# Edits to an antibody Fv modelled against Echinococcus carbonyl reductase

The starting design was an antibody Fv whose heavy-chain (HC) and light-chain (LC) loops lay against carbonyl reductase [NADPH] from Echinococcus. All structures and outcomes described here were predicted by computation, and none was measured experimentally.

Target sequence: MLTTDSTAPFGEQARVTIATNYTATVKMCTGLLPLMAKDSRLVNVASTMAAMMLLCSMSKEMAAKFKSHLSLHELDELMASLIAFITLKHAEVGDHEKAGFSNSAYGMSKVGLWRATSILAEKFKSHPRHILINSCCPGYVDTDMTNHKGHKTVLEGADTPVYLATLPKDATEPFGQFVNERHVADVDKECPL

Starting design: VH: EVQLLESGGGLVQPGGSLRLSCAASGFTINDVFMSWVRQAPGKGLEWVSTILPHEGRTYDAESVKGRFTISRDNSKNTLYLQMNSLRAEDTAVYYCAKLPVIYYDAHTGVYFDPWGQGTLVTVSS VL: QSALTQPRSVSGSPGQSVTISCTGTRSEYENLLFISWYQQHPGKAPKVIIYDDSTRPSGVPDRFSGSKSGNTASLTISGLQAEDEADYYCSAKAKGKLLFGGGTKVTVL

Predicted complex (target, then binder):
Amino acid sequence: MLTTDSTAPFGEQARVTIATNYTATVKMCTGLLPLMAKDSRLVNVASTMAAMMLLCSMSKEMAAKFKSHLSLHELDELMASLIAFITLKHAEVGDHEKAGFSNSAYGMSKVGLWRATSILAEKFKSHPRHILINSCCPGYVDTDMTNHKGHKTVLEGADTPVYLATLPKDATEPFGQFVNERHVADVDKECPL
Amino acid sequence: EVQLLESGGGLVQPGGSLRLSCAASGFTINDVFMSWVRQAPGKGLEWVSTILPHEGRTYDAESVKGRFTISRDNSKNTLYLQMNSLRAEDTAVYYCAKLPVIYYDAHTGVYFDPWGQGTLVTVSS
Amino acid sequence: QSALTQPRSVSGSPGQSVTISCTGTRSEYENLLFISWYQQHPGKAPKVIIYDDSTRPSGVPDRFSGSKSGNTASLTISGLQAEDEADYYCSAKAKGKLLFGGGTKVTVL
Repeated sequence: MLTTDSTAPFGEQARVTIATNYTATVKMCTGLLPLMAKDSRLVNVASTMAAMMLLCSMSKEMAAKFKSHLSLHELDELMASLIAFITLKHAEVGDHEKAGFSNSAYGMSKVGLWRATSILAEKFKSHPRHILINSCCPGYVDTDMTNHKGHKTVLEGADTPVYLATLPKDATEPFGQFVNERHVADVDKECPL
Repeated sequence: EVQLLESGGGLVQPGGSLRLSCAASGFTINDVFMSWVRQAPGKGLEWVSTILPHEGRTYDAESVKGRFTISRDNSKNTLYLQMNSLRAEDTAVYYCAKLPVIYYDAHTGVYFDPWGQGTLVTVSS
Repeated sequence: QSALTQPRSVSGSPGQSVTISCTGTRSEYENLLFISWYQQHPGKAPKVIIYDDSTRPSGVPDRFSGSKSGNTASLTISGLQAEDEADYYCSAKAKGKLLFGGGTKVTVL
């Protein structure tokens, strides 16, 4: 987890988290992709928390917009709308529930990364360098983000990202996918319960 | 200030139907996980069903799947449990509960807080 | 049978400590997730006393503590008082379902 200053207002914490995890990452991707070598791999580390956010933390209409055909600019606009929505909900909960909302800023950034990855993959679909572009979830890892409750070690959490980064040079799939436990996953089929 | 008030319990014959209500105040039910949990007389707690916020996906215990349906009316801030094909073993006090959520990377933690006072359903001929 | 096993009863004298175990009964419950504990006095609704394995809600005395090691969670009541006499239930999350233990009656002697 990229933690923000916990004494800052939630809206400011959310903006910093989005700028660091989503905005900076997308800018790095757009700058690097034209320069990447043939048969390169780009792997963005998202999270199944993206699915939890889509299913549990936004309206059905907003979730549908995130899943629709989007440009990166349209995605940026949706991210701003999501920040505003979650900030409003944070103001409505009791103090003991507010700690769970710190993680929602992280979750918002993972929604953005998940979608940005698929948008970039579509843009580069026919590119002659054959760059594989995917996102993944490392699983429930023993980290600060899980308050060390995850059953996976950090090394076990690296398994899926390393798998995607080391796909054979003649591989054509996965491409533009979200990958969990080495398998293509569908965010709509995740189980938040 | 958070309150949950169940109603709609009563005596019903086997095979009958009953609809329970849970009026919520102090929070918006569309924004949280909500559950029904039951307790047969002299027995322990048994989870019945949960509805997710917003999209409203539901999960049911195997013992009630296909017979009970959890739902909500957001304009009334009220949770429901439609119980069909009732059996003697469905006799219990039915509680509604709010489920605060703790988001972890890759998982959602939940617990039951608060609980309503419960409403008794008796299934007997 | 309950997916989570608790002792049927435990007892202690005022001022002593008692510990209630909660253990998964099948291999799919070998790593219990998000343990919570509930106190229920006769005729009353349950009340959460521990959530997220070891966190106490506001208003719950610090003599209640929770812990987890592998497949077993524990609730400890130290400095036992008469009002602690109640039934206690553990709960855990499994994929697509929520689980309760069978309950433990705590008796204060």

Numbering is sequential along each chain, rather than by an antibody scheme. Binder residues are marked HC or LC, and unmarked residues belong to the target.

HC Phe33, Leu52 and Pro53 surrounded Cys56, while both chains gathered around the target's final residues, Cys191 to Leu193. CDR-H3 reached Ser47, Tyr106 and Tyr140. Salt bridges joined HC Asp31 to Lys89, HC Lys98 to Glu97, and LC Asp52 and Asp53 to Lys149. Each candidate was built from the running best and compared with it.

## 1. HC Asp105 and LC Ala94

Changing HC aspartate 105 to glutamate and LC alanine 94 to proline had a strongly negative predicted effect. HC Asp105, in CDR-H3, had hydrogen-bonded to Ser47 and Tyr106, whereas LC Ala94 had only grazed Leu193. The candidate could not be placed reliably, so neither the longer acid nor proline's backbone constraint could be singled out. The starting design was kept.

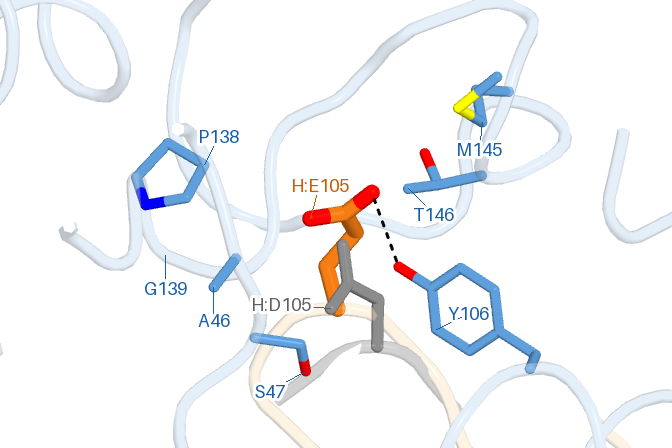
HC aspartate 105 to glutamate near Ser47 and Tyr106, with the old side chain gray, the new one orange and target residues blue. Dashes in these pictures mark polar contacts in a single prediction; some don't hold up in repeat predictions, and the text doesn't count them.

## 2. LC Tyr51 and Asp52

With LC tyrosine 51 to leucine and LC aspartate 52 to glycine, the predicted effect was large and negative. The framework tyrosine had made no consistent contact, and leucine only brushed His96. Glycine removed a CDR-L2 salt bridge and backbone hydrogen bond to Lys149, a plausible cost. HC Phe33 and Pro53 also left Cys56. Both edits were discarded.

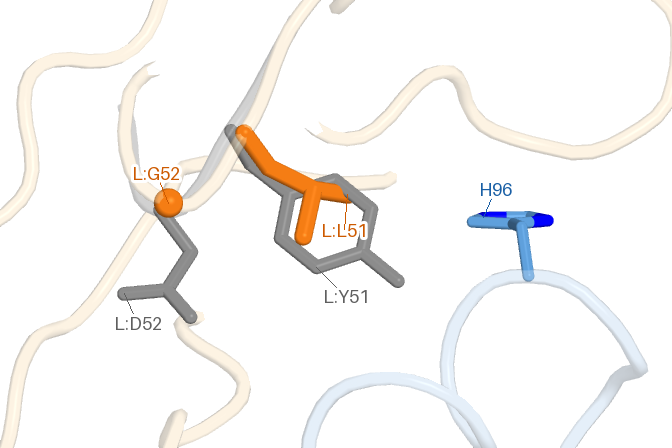
LC tyrosine 51 to leucine and aspartate 52 to glycine, with target His96 and the old binder overlaid on the new pose.

## 3. HC Glu55 and Pro100

HC glutamate 55 to serine, together with HC proline 100 to tyrosine, gave a positive predicted effect. In CDR-H2, glutamate had scarcely reached Leu55, but serine nestled against it and made two hydrogen bonds to its backbone. In CDR-H3, tyrosine replaced a residue without lasting contact, lying against His96 and hydrogen-bonding to its backbone. Either gain may have outweighed the hydrogen bonds lost to Ser47 and Glu190. This candidate became the running best.

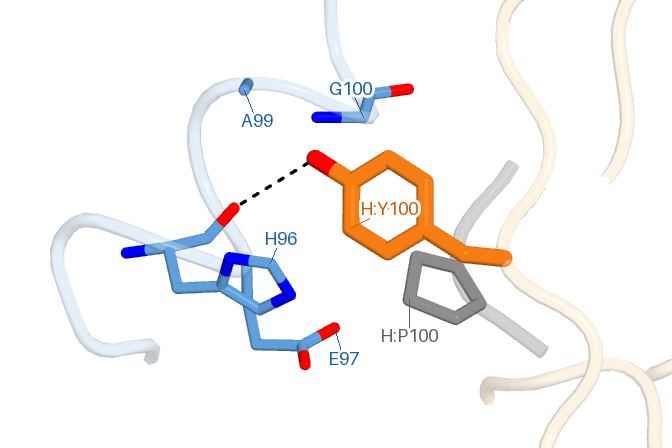
HC proline 100 to tyrosine beside target His96 and Glu97.

## 4. HC Thr50 and LC Asn31

For HC threonine 50 to aspartate and LC asparagine 31 to serine, the prediction was strongly negative. HC Thr50 had rested on Leu193, and LC Asn31 had barely met His151. A charge beside a hydrophobic leucine may have been costly, but no dependable pose emerged to support that explanation. Neither edit was retained.

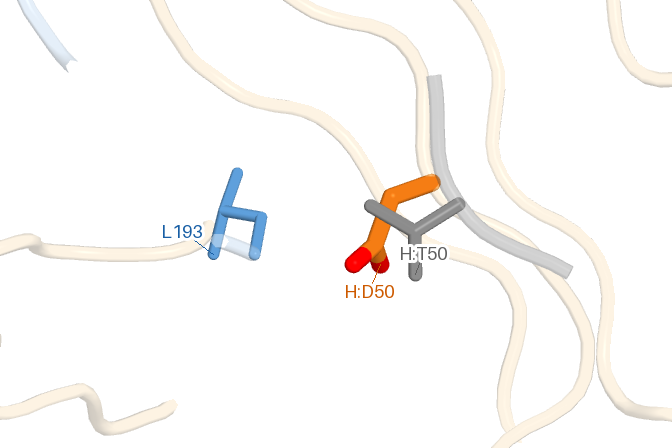
HC threonine 50 to aspartate near target Leu193.

## 5. HC Ser55 and LC Leu33

The edits HC serine 55 to leucine and LC leucine 33 to tyrosine were predicted to have a negative effect. HC Leu55 touched the target's Leu55 and Lys60 but lacked both of serine's hydrogen bonds. In CDR-L1, tyrosine met His151 instead of Tyr140. The new contacts apparently did not repay those lost, and the running best stood.

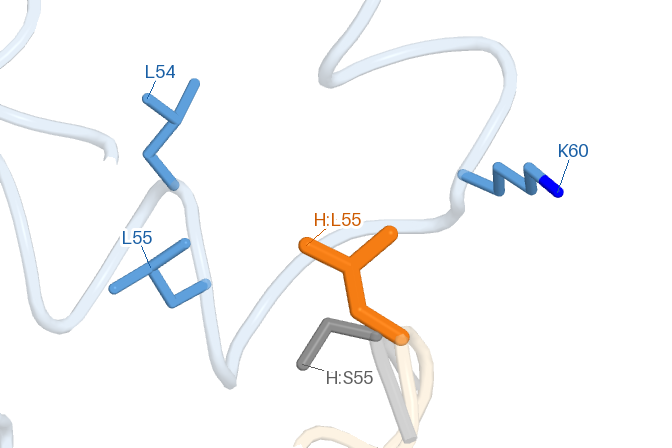
HC serine 55 to leucine beside target Leu55 and Lys60.

## 6. HC His107 and Thr108

When HC histidine 107 to isoleucine was combined with HC threonine 108 to methionine, the predicted effect was positive. Isoleucine kept the contact with Tyr140 and gave up His151. Methionine exchanged threonine's Met52 contact and hydrogen bond to the Pro192 backbone for packing against Pro192 and Leu193. Nonpolar side chains probably suited these largely hydrophobic surfaces, and HC Asp105 also regained its bond to Ser47. Both CDR-H3 edits were carried forward.

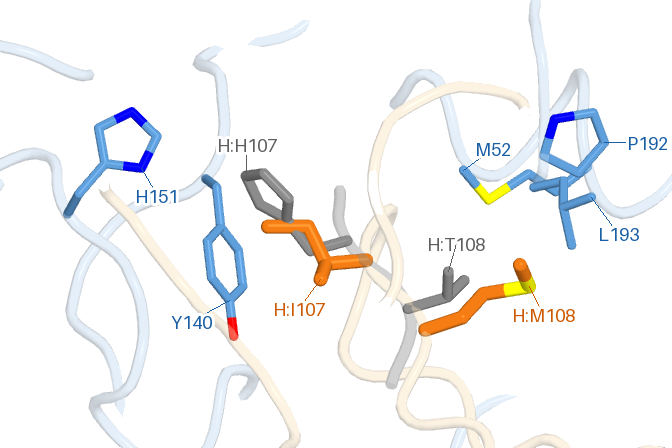
HC histidine 107 to isoleucine and threonine 108 to methionine, with target Tyr140, Pro192 and Leu193.

## 7. HC Arg57 and Tyr100

HC arginine 57 to serine with HC tyrosine 100 to aspartate produced a large negative predicted effect. Arginine had touched Leu55 and hydrogen-bonded to the backbones of Asp188 and Glu190, while tyrosine had engaged His96 and Glu97. Neither shorter replacement held a contact. The salt bridge from HC Lys98 to Glu97 also vanished, perhaps disturbed by the new acid nearby. The candidate was dropped.

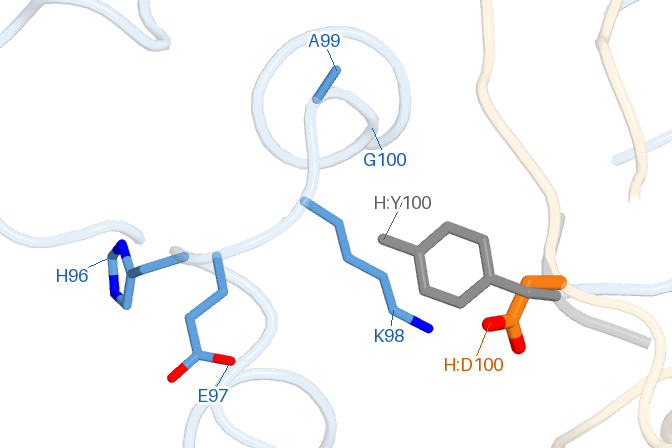
HC tyrosine 100 to aspartate near target His96 and Glu97.

## 8. HC Tyr59 and LC Asp53

The predicted effect of HC tyrosine 59 to asparagine and LC aspartate 53 to glutamate was negative. The CDR-H2 ring had covered Cys191 and Leu193, which asparagine hardly reached. Glutamate preserved the salt bridge to Lys149, making lost aromatic packing the likelier cause, although HC Asp105 also released Ser47. The running best was unchanged.

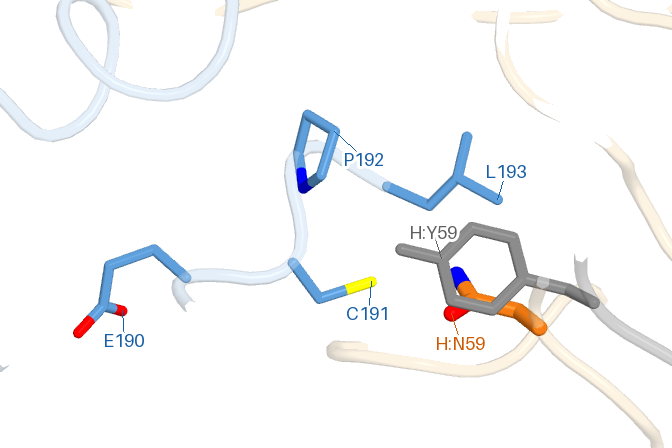
HC tyrosine 59 to asparagine beside target Cys191 and Leu193.

## 9. HC His54 and Tyr100

Pairing HC histidine 54 to asparagine with HC tyrosine 100 to glutamate led to a negative prediction. Asparagine gained a hydrogen bond to the Cys56 backbone but lost histidine's contacts with Ser57 and Phe85. Like aspartate before it, HC Glu100 found no stable partner, and the HC Lys98 salt bridge again disappeared. This suggested that an acid was poorly suited beside Glu97. Both edits were set aside.

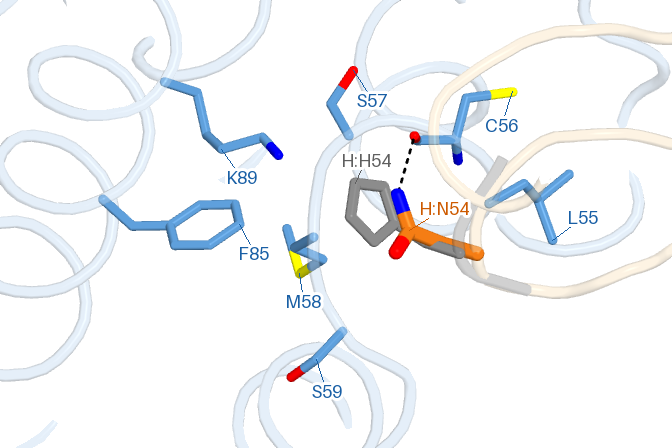
HC histidine 54 to asparagine among target Cys56, Ser57, Met58 and Phe85.

## 10. HC Ser55 and Tyr104

HC serine 55 to asparagine and HC tyrosine 104 to phenylalanine had a markedly negative predicted effect. Although polar, asparagine did not reproduce serine's bonds to Leu55. Phenylalanine, lacking the hydroxyl, kept Thr146 but left Asn147 for Leu2, Asn103, Tyr140 and Met145. LC Phe34 and Asp53 both lost Lys149, so the wider packing may have disrupted neighbouring contacts. The running best remained.

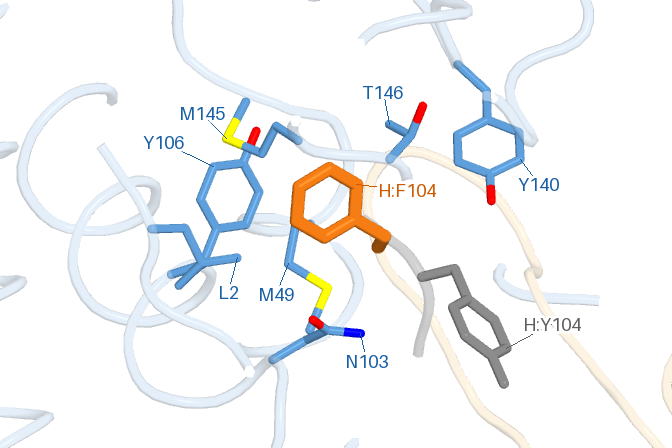
HC tyrosine 104 to phenylalanine near target Tyr140, Met145 and Thr146.

## 11. HC Ser55 and LC Lys95

With HC serine 55 to isoleucine and LC lysine 95 to phenylalanine, the prediction was again strongly negative. Isoleucine touched Leu55 without hydrogen bonding, and HC Arg57 lost its contact there. In CDR-L3, phenylalanine met Cys191 as lysine had, but without a positive charge. Every larger residue at HC 55 had lacked the backbone bonds, suggesting that they required a close approach. The edits were not kept.

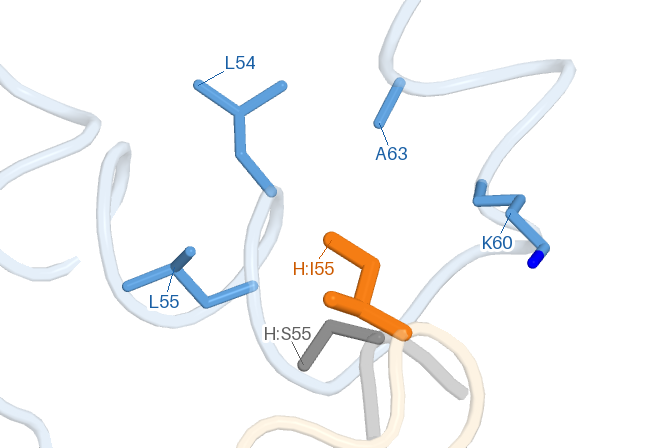
HC serine 55 to isoleucine beside target Leu55 and Lys60.

## 12. HC Asp113 and LC Lys93

A large negative effect was predicted for HC aspartate 113 to tyrosine with LC lysine 93 to tyrosine. HC Tyr113 lay against His96, which aspartate had only skimmed. LC Tyr93 kept lysine's contact with Leu193 and added a hydrogen bond to its backbone. However, HC Tyr100 lost its bond to His96, and HC Thr50 left Leu193. The rings may have crowded occupied sites, though the contacts did not fully explain so large a decline. The candidate was discarded.

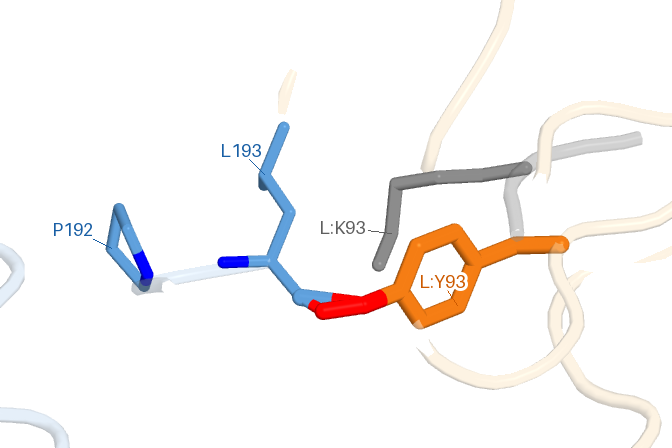
LC lysine 93 to tyrosine near target Pro192 and Leu193.

## 13. HC Asp105 and Ile107

Changing HC aspartate 105 to isoleucine and HC isoleucine 107 to leucine gave a negative predicted effect. HC Ile105 touched Tyr106, Met145 and Thr146 but could not replace the hydrogen bonds to the Ser47 and Tyr106 hydroxyls. HC Leu107 still met Tyr140, so those missing bonds were the more probable cost. The running best was retained.

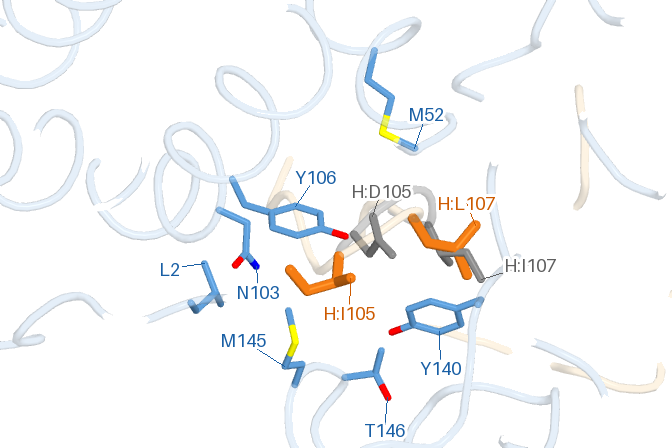
HC aspartate 105 to isoleucine and isoleucine 107 to leucine, with target Tyr106, Tyr140, Met145 and Thr146.

## 14. LC Lys95 and Leu98

For LC lysine 95 to arginine and LC leucine 98 to serine, the predicted effect was negative. These CDR-L3 residues had touched Cys191 and Leu193, respectively, and neither replacement maintained contact. HC Thr50 and Tyr59 also parted from Leu193, suggesting that its enclosure had loosened. Neither edit was adopted.

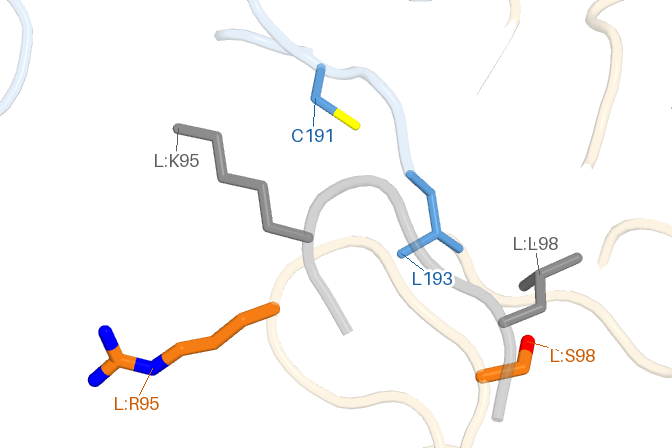
LC lysine 95 to arginine and leucine 98 to serine near target Cys191 and Leu193.

## The final design

Candidate 6 was best overall, carrying HC Ser55, Tyr100, Ile107 and Met108. Its predicted improvement over the start was large, and its interface was modelled with confidence.

Final design: VH: EVQLLESGGGLVQPGGSLRLSCAASGFTINDVFMSWVRQAPGKGLEWVSTILPHSGRTYDAESVKGRFTISRDNSKNTLYLQMNSLRAEDTAVYYCAKLYVIYYDAIMGVYFDPWGQGTLVTVSS VL: QSALTQPRSVSGSPGQSVTISCTGTRSEYENLLFISWYQQHPGKAPKVIIYDDSTRPSGVPDRFSGSKSGNTASLTISGLQAEDEADYYCSAKAKGKLLFGGGTKVTVL

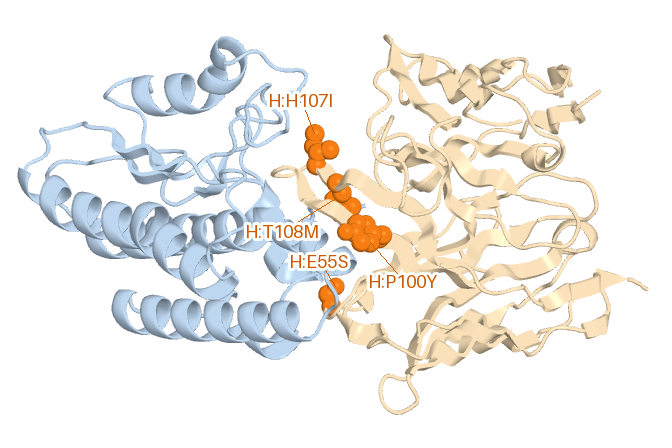
The final complex, with the target pale blue, the binder pale orange and side chains differing from the start as orange spheres.

## What the predictions favor

Because edits came in pairs, preferences at individual positions remained inferences. The predictions favored largely nonpolar packing around Cys191 to Leu193, supplied by HC Thr50, Tyr59 and Met108 and LC Lys93, Lys95 and Leu98, with HC Ile107 against Tyr140.

Elsewhere they favored well-fitted hydrogen-bonding groups: a small serine at HC 55 for the Leu55 backbone, tyrosine at HC 100 for His96, aspartate at HC 105 for Ser47 and Tyr106, and a long arginine at HC 57 for the Asp188 and Glu190 backbones. Acids at LC 52 and 53 complemented Lys149, and the best design kept the rings of HC His54 and Tyr104.

The changes to avoid, on these predictions, were larger residues at HC 55, acids at HC 100, small polar replacements around Leu193, and added bulk that displaced established contacts.